The target is the hydrogenase maturation factor HypA from Chloroflexota.

Target sequence: MDGGTLKLMHEHALTQTLLELALKNAEGKRIVAVNLLLGEFSDERPEAIQFHWENISKGTQAEGAQLLFRPAQAEMKCLDCEAVFHPKDEEAECPNCKGYRVKLLSGDDVRLESIDVE

Starting minibinder sequence: NKNEEIDLKEFIEFVSKSLKKILKEYGYKMSDEEAKHIILRFIKVYLELKDAGIKIYKDLTKKLVILAIKVLIEEKDVDKGIFLFKEEYKALAQ

All structures and binding effects described here are computed predictions, not experimental measurements.

What happens when the starting binder takes R41K in helix 2 and D79E in helix 4?

Result: The variant is predicted to bind more weakly. K41 keeps the salt bridge to target D43 and adds a hydrogen bond to the backbone of target S42, but loses arginine's packing against D43. The acid at binder position 79, formerly near target E11, now lies near target D43, trading one like-charge neighbor for another. Either substitution could be responsible, and the starting binder remains the working design.

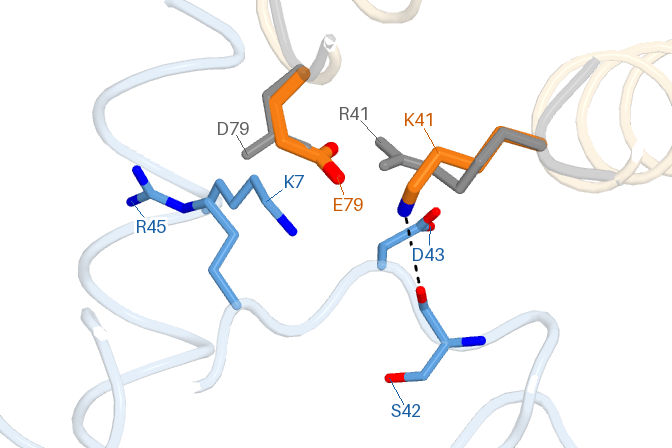
R41K and D79E are shown with the old binder laid onto the new pose, old side chains in gray, new ones in orange, and target K7, S42, D43 and R45 in blue. The close-ups each come from a single predicted structure, whose polar contacts are dashed; the description keeps to bonds found in a majority of the models.

What does D79S do on its own?

Result: It is predicted to bind worse. Serine removes the negative charge near target E11 and rests against target K7, while binder L47 gains contact with target V102. These changes look favorable, so the contacts do not explain the outcome. D79 stays.

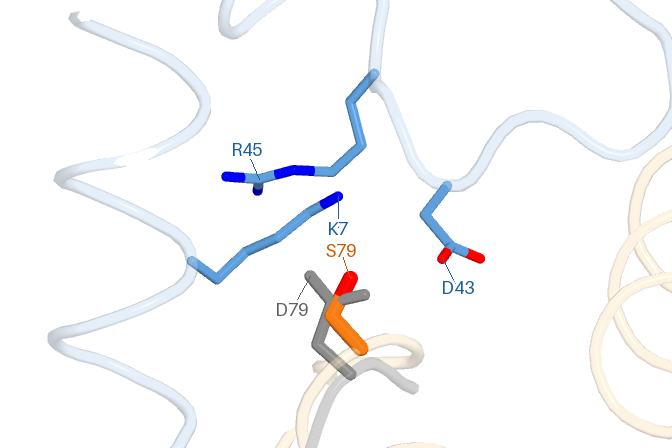
D79S is shown with target K7, D43 and R45.

How does L47F in helix 2 fare?

Result: This substitution is predicted to be severely damaging. Leucine only grazes target M76, V102 and L104, and with phenylalanine the binder can no longer be placed reliably. The patch is hydrophobic, but may lack room for a rigid aromatic ring. L47 is retained.

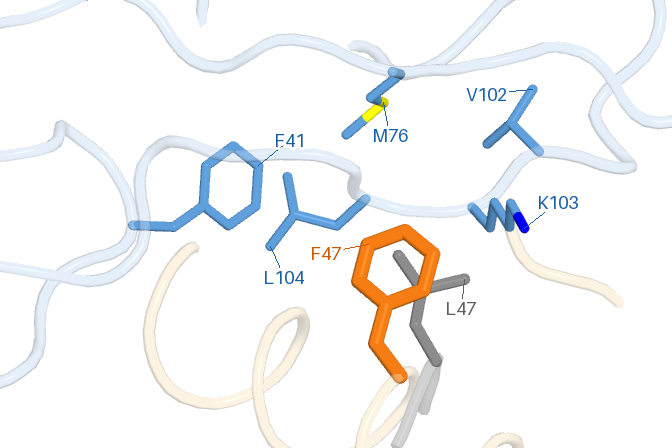
L47F is shown with target F41, M76, V102, K103 and L104.

What is the effect of I43V, also in helix 2?

Result: Much weaker binding is predicted. Isoleucine lies against the ring of target F41, whereas the valine variant has no dependable bound arrangement. Valine is just one carbon smaller, which suggests that this hydrophobic contact needs isoleucine's full reach. The working design keeps I43.

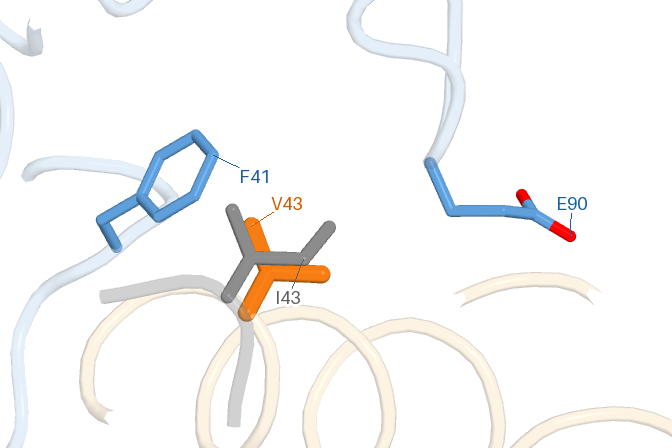
I43V is shown beside target F41 and E90.

What follows from combining L8E in helix 1 with D79G?

Result: The pair is predicted to destabilize the complex greatly and is dropped. Binder L8 had rested on target Y100, with D79 near target E11, but the variant's placement is uncertain. Glutamate puts a charge on a hydrophobic contact, and glycine may loosen helix 4. This step cannot separate the two effects.

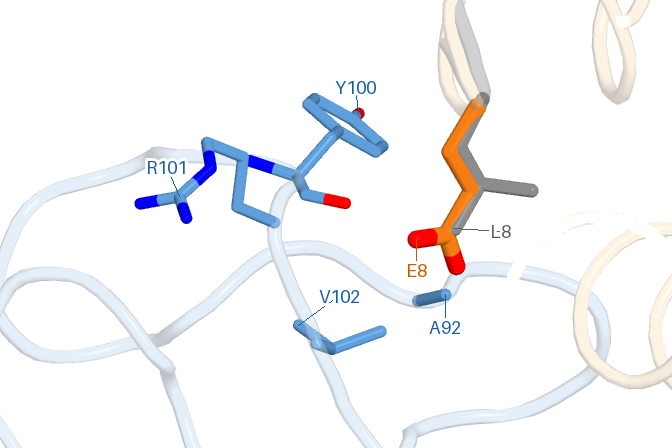
L8E is shown with the variant laid onto the earlier pose, near target A92, Y100, R101 and V102.

How does the binder respond to H37W and I43D, both in helix 2?

Result: It is predicted to bind far worse. Beforehand, H37 brushes target E40 and S42, and I43 meets target F41; afterward, no convincing complex emerges. A short, charged aspartate is a poor partner for an aromatic face, and the sensitivity to I43V makes it the likelier cause, although tryptophan's share is unknown. Neither substitution is kept from this step.

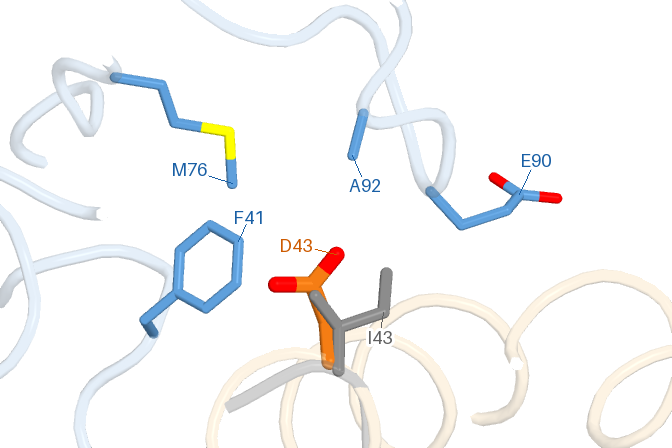
I43D is shown with the variant laid onto the earlier pose, near target F41, M76, E90 and A92.

What does I39F in helix 2 change?

Result: The substitution is predicted to be damaging and is set aside. Phenylalanine contacts target E90 as isoleucine did, but binder L40 loses its own contact with E90, and binder R41 loses its salt bridge to target D43. Binder D79 also moves away from the like charge of target E11. The bulky ring may nudge helix 2 enough to disturb its neighbors.

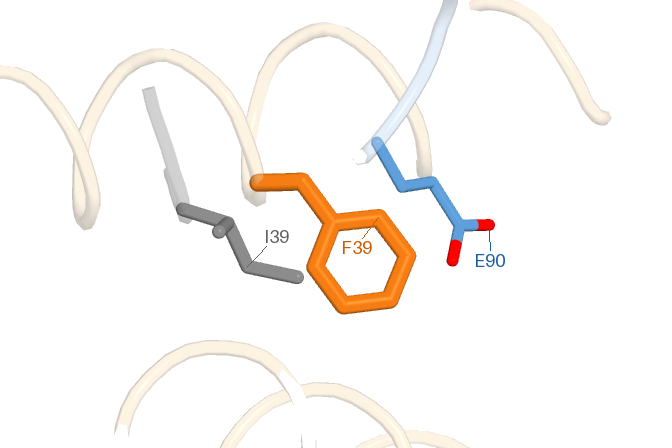
I39F is shown next to target E90.

What happens with L47I?

Result: It is predicted to be tolerated, with no clear gain. Isoleucine makes the same glancing contacts with target M76, V102 and L104, plus one with K103, and binder K44 gains a hydrogen bond to the backbone of target F41. An aliphatic side chain of leucine's size appears to fit where phenylalanine does not. The working design is unchanged.

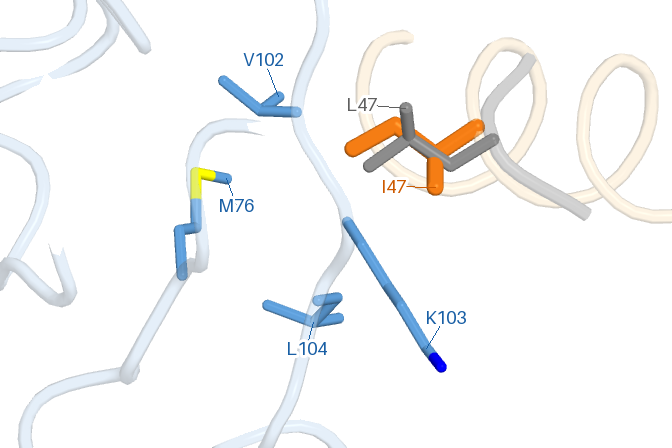
L47I is shown with target M76, V102, K103 and L104.

What comes of K36A in helix 2?

Result: The variant is predicted to bind much more weakly. Lysine lies against target D89 and forms a salt bridge with it, while the alanine variant finds no well-defined position on the target. Alanine removes both the charge and most of the packing surface, so the loss cannot be assigned to charge alone. K36 stays.

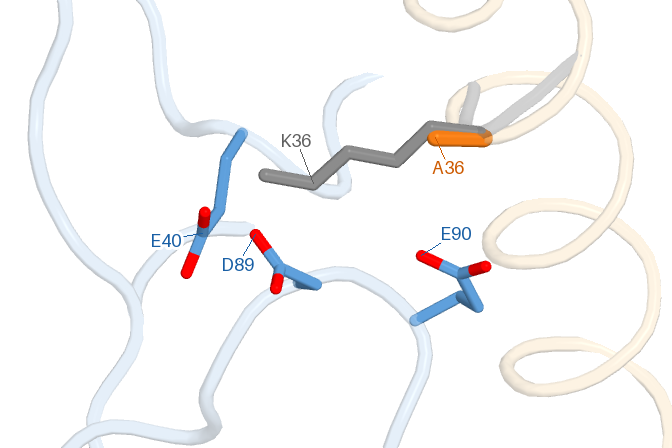
K36A is shown with the variant laid onto the earlier pose, near target E40, D89 and E90.

How does L47Y compare with the working design?

Result: Tyrosine is predicted to destabilize the complex severely and is not kept. Leucine's light contacts with target M76, V102 and L104 give way to an unreliable placement of the whole binder. Together with L47F and L47I, this suggests that the site accepts a medium aliphatic side chain but not a large aromatic one.

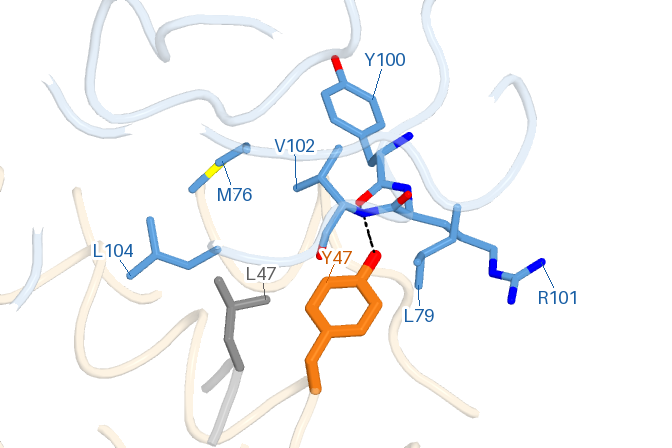
L47Y is shown with target M76, L79, Y100, R101, V102 and L104.

What do K36Y and H37N do together?

Result: They are predicted to be highly damaging, and both are discarded. Tyrosine cannot reproduce lysine's salt bridge to target D89, and its ring may fit poorly there. Asparagine replaces a histidine that only skims target E40 and S42. The modelled complex is too uncertain to show new contacts, and neither substitution can be singled out.

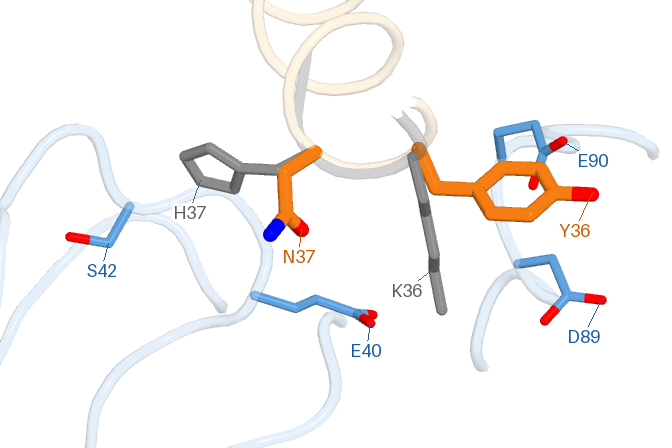
K36Y and H37N are shown with the variant laid onto the earlier pose, near target E40, S42, D89 and E90.

What is the effect of I39H?

Result: The variant is predicted to bind about as well as the working design. Histidine preserves the contact with target E90, binder K44 gains a hydrogen bond to the backbone of target F41, and binder D79 no longer sits near target E11. A smaller, more polar ring may suit this acidic neighborhood better than phenylalanine does. I39H is not carried forward.

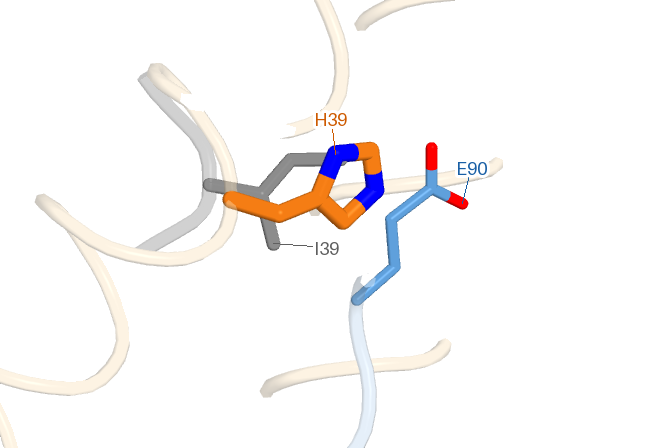
I39H is shown beside target E90.

How does I12M in helix 1 fare alongside K36R?

Result: The pair is predicted to be tolerated, leaving binding about the same. I12 scarcely reaches target E90 and A92, whereas methionine settles against target E91, A92 and Y100. R36 still contacts target D89 and hydrogen-bonds to its backbone, but makes its salt bridge with target E40. Meanwhile, binder L8 loses target Y100 and binder L40 loses target E90, so gains and losses may cancel. Neither substitution is adopted.

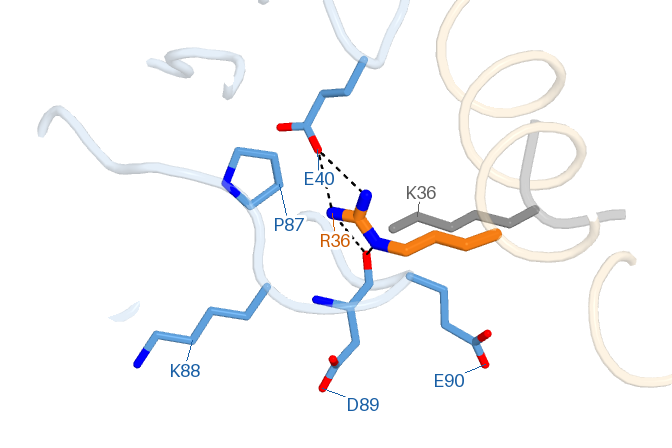
K36R is shown with target E40, P87, K88, D89 and E90.

What happens when H37W is paired with I39V?

Result: The variant is predicted to bind more tightly. Where histidine made only faint contact, tryptophan hydrogen-bonds to the backbone of target S42 and lies against target R45, roles that suit its ring NH and broad aromatic face. V39 maintains the contact with target E90. Binder K44 also gains a hydrogen bond to the backbone of target F41, and binder L47 closes onto target V102. Tryptophan's contacts offer a plausible explanation, but its contribution is not isolated. Both substitutions enter the working design.

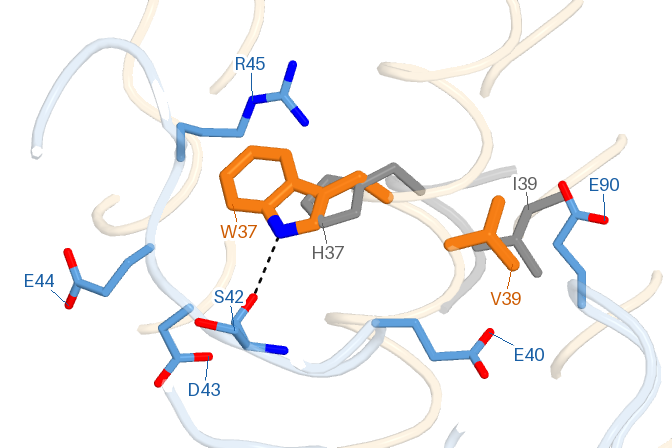
H37W and I39V are shown with target E40, S42, D43, E44, R45 and E90.

What does L40K in helix 2 do to this working design?

Result: It is predicted to stabilize the complex and is carried forward. Leucine contacts target E40 and F41; lysine keeps the F41 contact, and the binder shifts on the target. Lysine's hydrocarbon stem can lie along an aromatic ring, while its positive tip probably suits the nearby target acids E40, D89 and E90. The shift makes a purely local explanation uncertain.

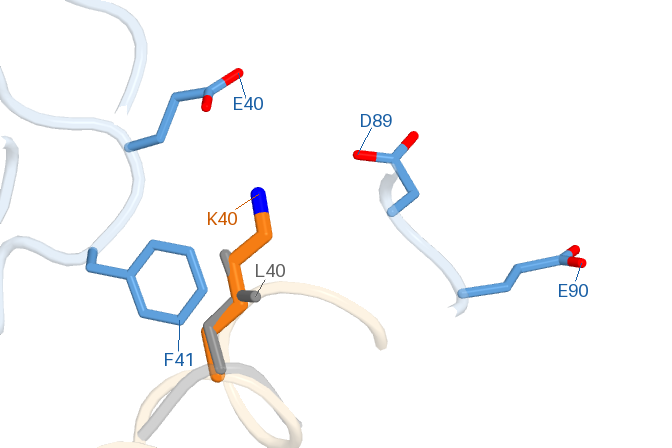
L40K is shown with target E40, F41, D89 and E90.

What about K40E at the same binder position?

Result: Far worse binding is predicted. Lysine rests on target F41, but with glutamate there is no trustworthy bound structure. Repulsion from the surrounding target acids would fit the predicted order here, with positive lysine ahead of neutral leucine and negative glutamate well behind. K40 is retained.

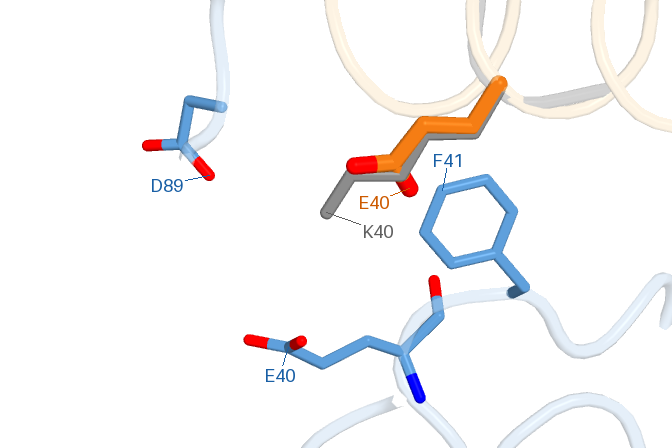
K40E is shown with the variant laid onto the earlier pose, near target E40, F41 and D89.

How does the working design respond to K36V?

Result: Predicted binding is essentially unchanged. Valine gives up the salt bridge to target D89 but packs against both D89 and E90. Compared with K36A, this suggests that packing can stand in for charge, although the binder now carries W37, V39 and K40, which may make the salt bridge easier to spare. The working design keeps K36.

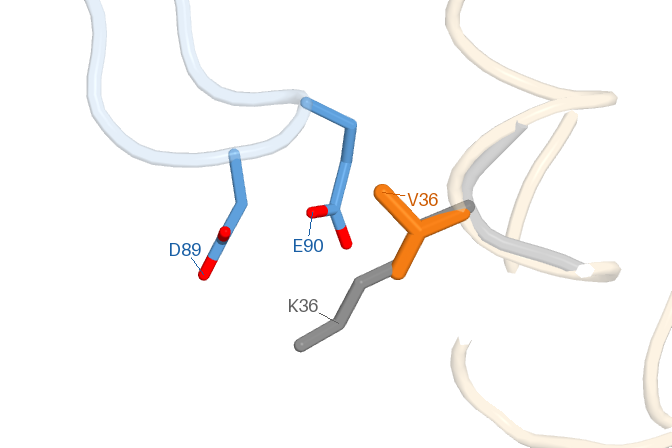
K36V is shown with target D89 and E90.

What comes of S16K in helix 1 together with K63A in helix 3?

Result: The pair is predicted to be advantageous, and both join the working design. Serine has no lasting contact with the target, whereas the longer lysine reaches target E90, lying against it and forming a salt bridge. Binder position 63 makes no consistent target contact as either lysine or alanine. The new charge pair is the likelier source of the gain, though an indirect effect of K63A cannot be excluded.

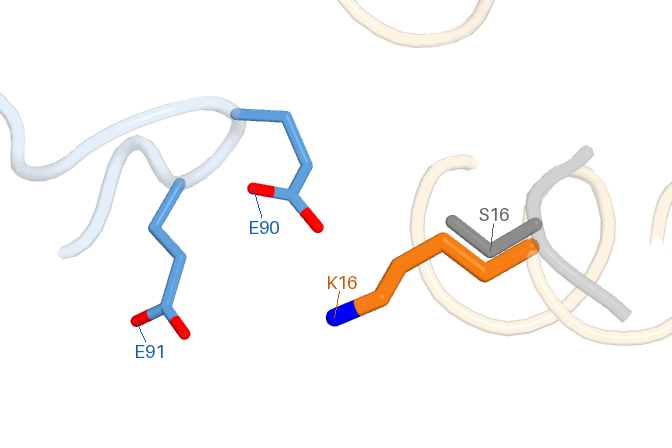
S16K is shown with target E90 and E91.

What does L47I do in this background?

Result: It is again predicted to be tolerated without improving binding. Leucine now sits against target V102, while isoleucine only brushes target M76, V102, K103 and L104. Close packing on V102 therefore seems to matter less than keeping the side chain modest in size. L47 stays.

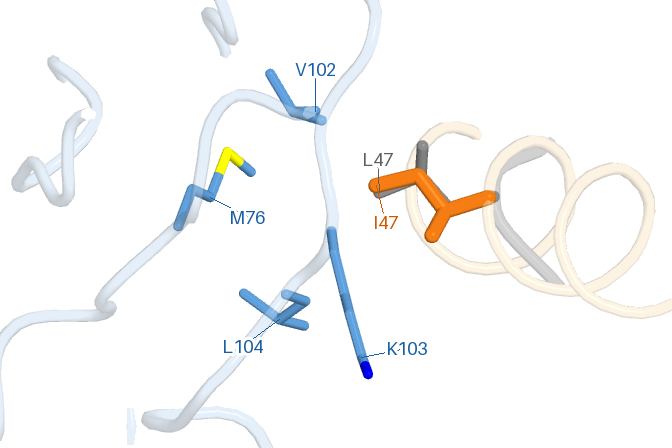
L47I is shown near target M76, V102, K103 and L104.

The best design overall carries S16K, H37W, I39V, L40K and K63A. It is predicted to bind far more tightly than the starting binder, and its interface is modelled with confidence.

Final minibinder sequence: NKNEEIDLKEFIEFVKKSLKKILKEYGYKMSDEEAKWIVKRFIKVYLELKDAGIKIYKDLTKALVILAIKVLIEEKDVDKGIFLFKEEYKALAQ

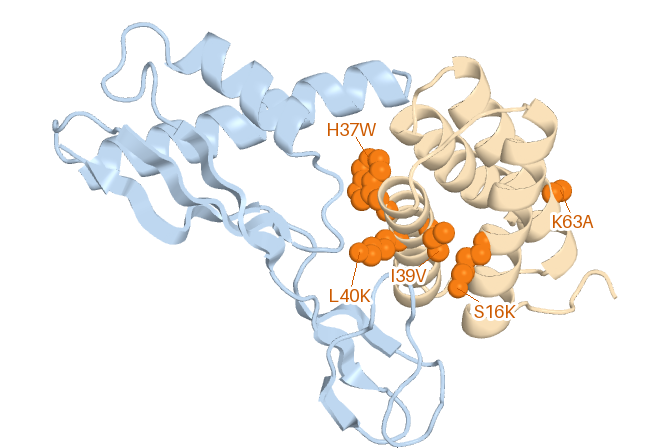
The whole final complex is shown with the target in pale blue, the binder in pale orange, and side chains that differ from the start as orange spheres.

What does this target want from a binder?

The predictions favor positive side chains facing the target's acidic loops, arranged around close packing on target F41. Binder helix 2 carries most of the interface. Position 43 favors isoleucine against F41, joined by lysines at 40 and 44 that both pack on that residue and hydrogen-bond to the target backbone. Binder R41 and K44 form salt bridges with target D43, binder K36 with target D89, and binder K16 with target E90, although valine can serve at 36 in the improved background. Tryptophan at 37, reaching target S42, D43 and R45, is favored in combination with a compact valine at 39.

Around this center, binder L8 and K9 rest on target Y100, a medium aliphatic residue at binder position 47 faces target V102, and binder F83 covers target D2, G3 and L6. The roles of K9, K44 and F83 rest on modelled contacts alone, since none was substituted.

The predictions disfavor large aromatic rings at binder position 47, phenylalanine at 39, a shorter side chain at 43, alanine at 36 and a negative charge at 40. They also favor keeping binder D79 despite its proximity to target E11, so removing an apparent charge conflict does not guarantee better predicted binding.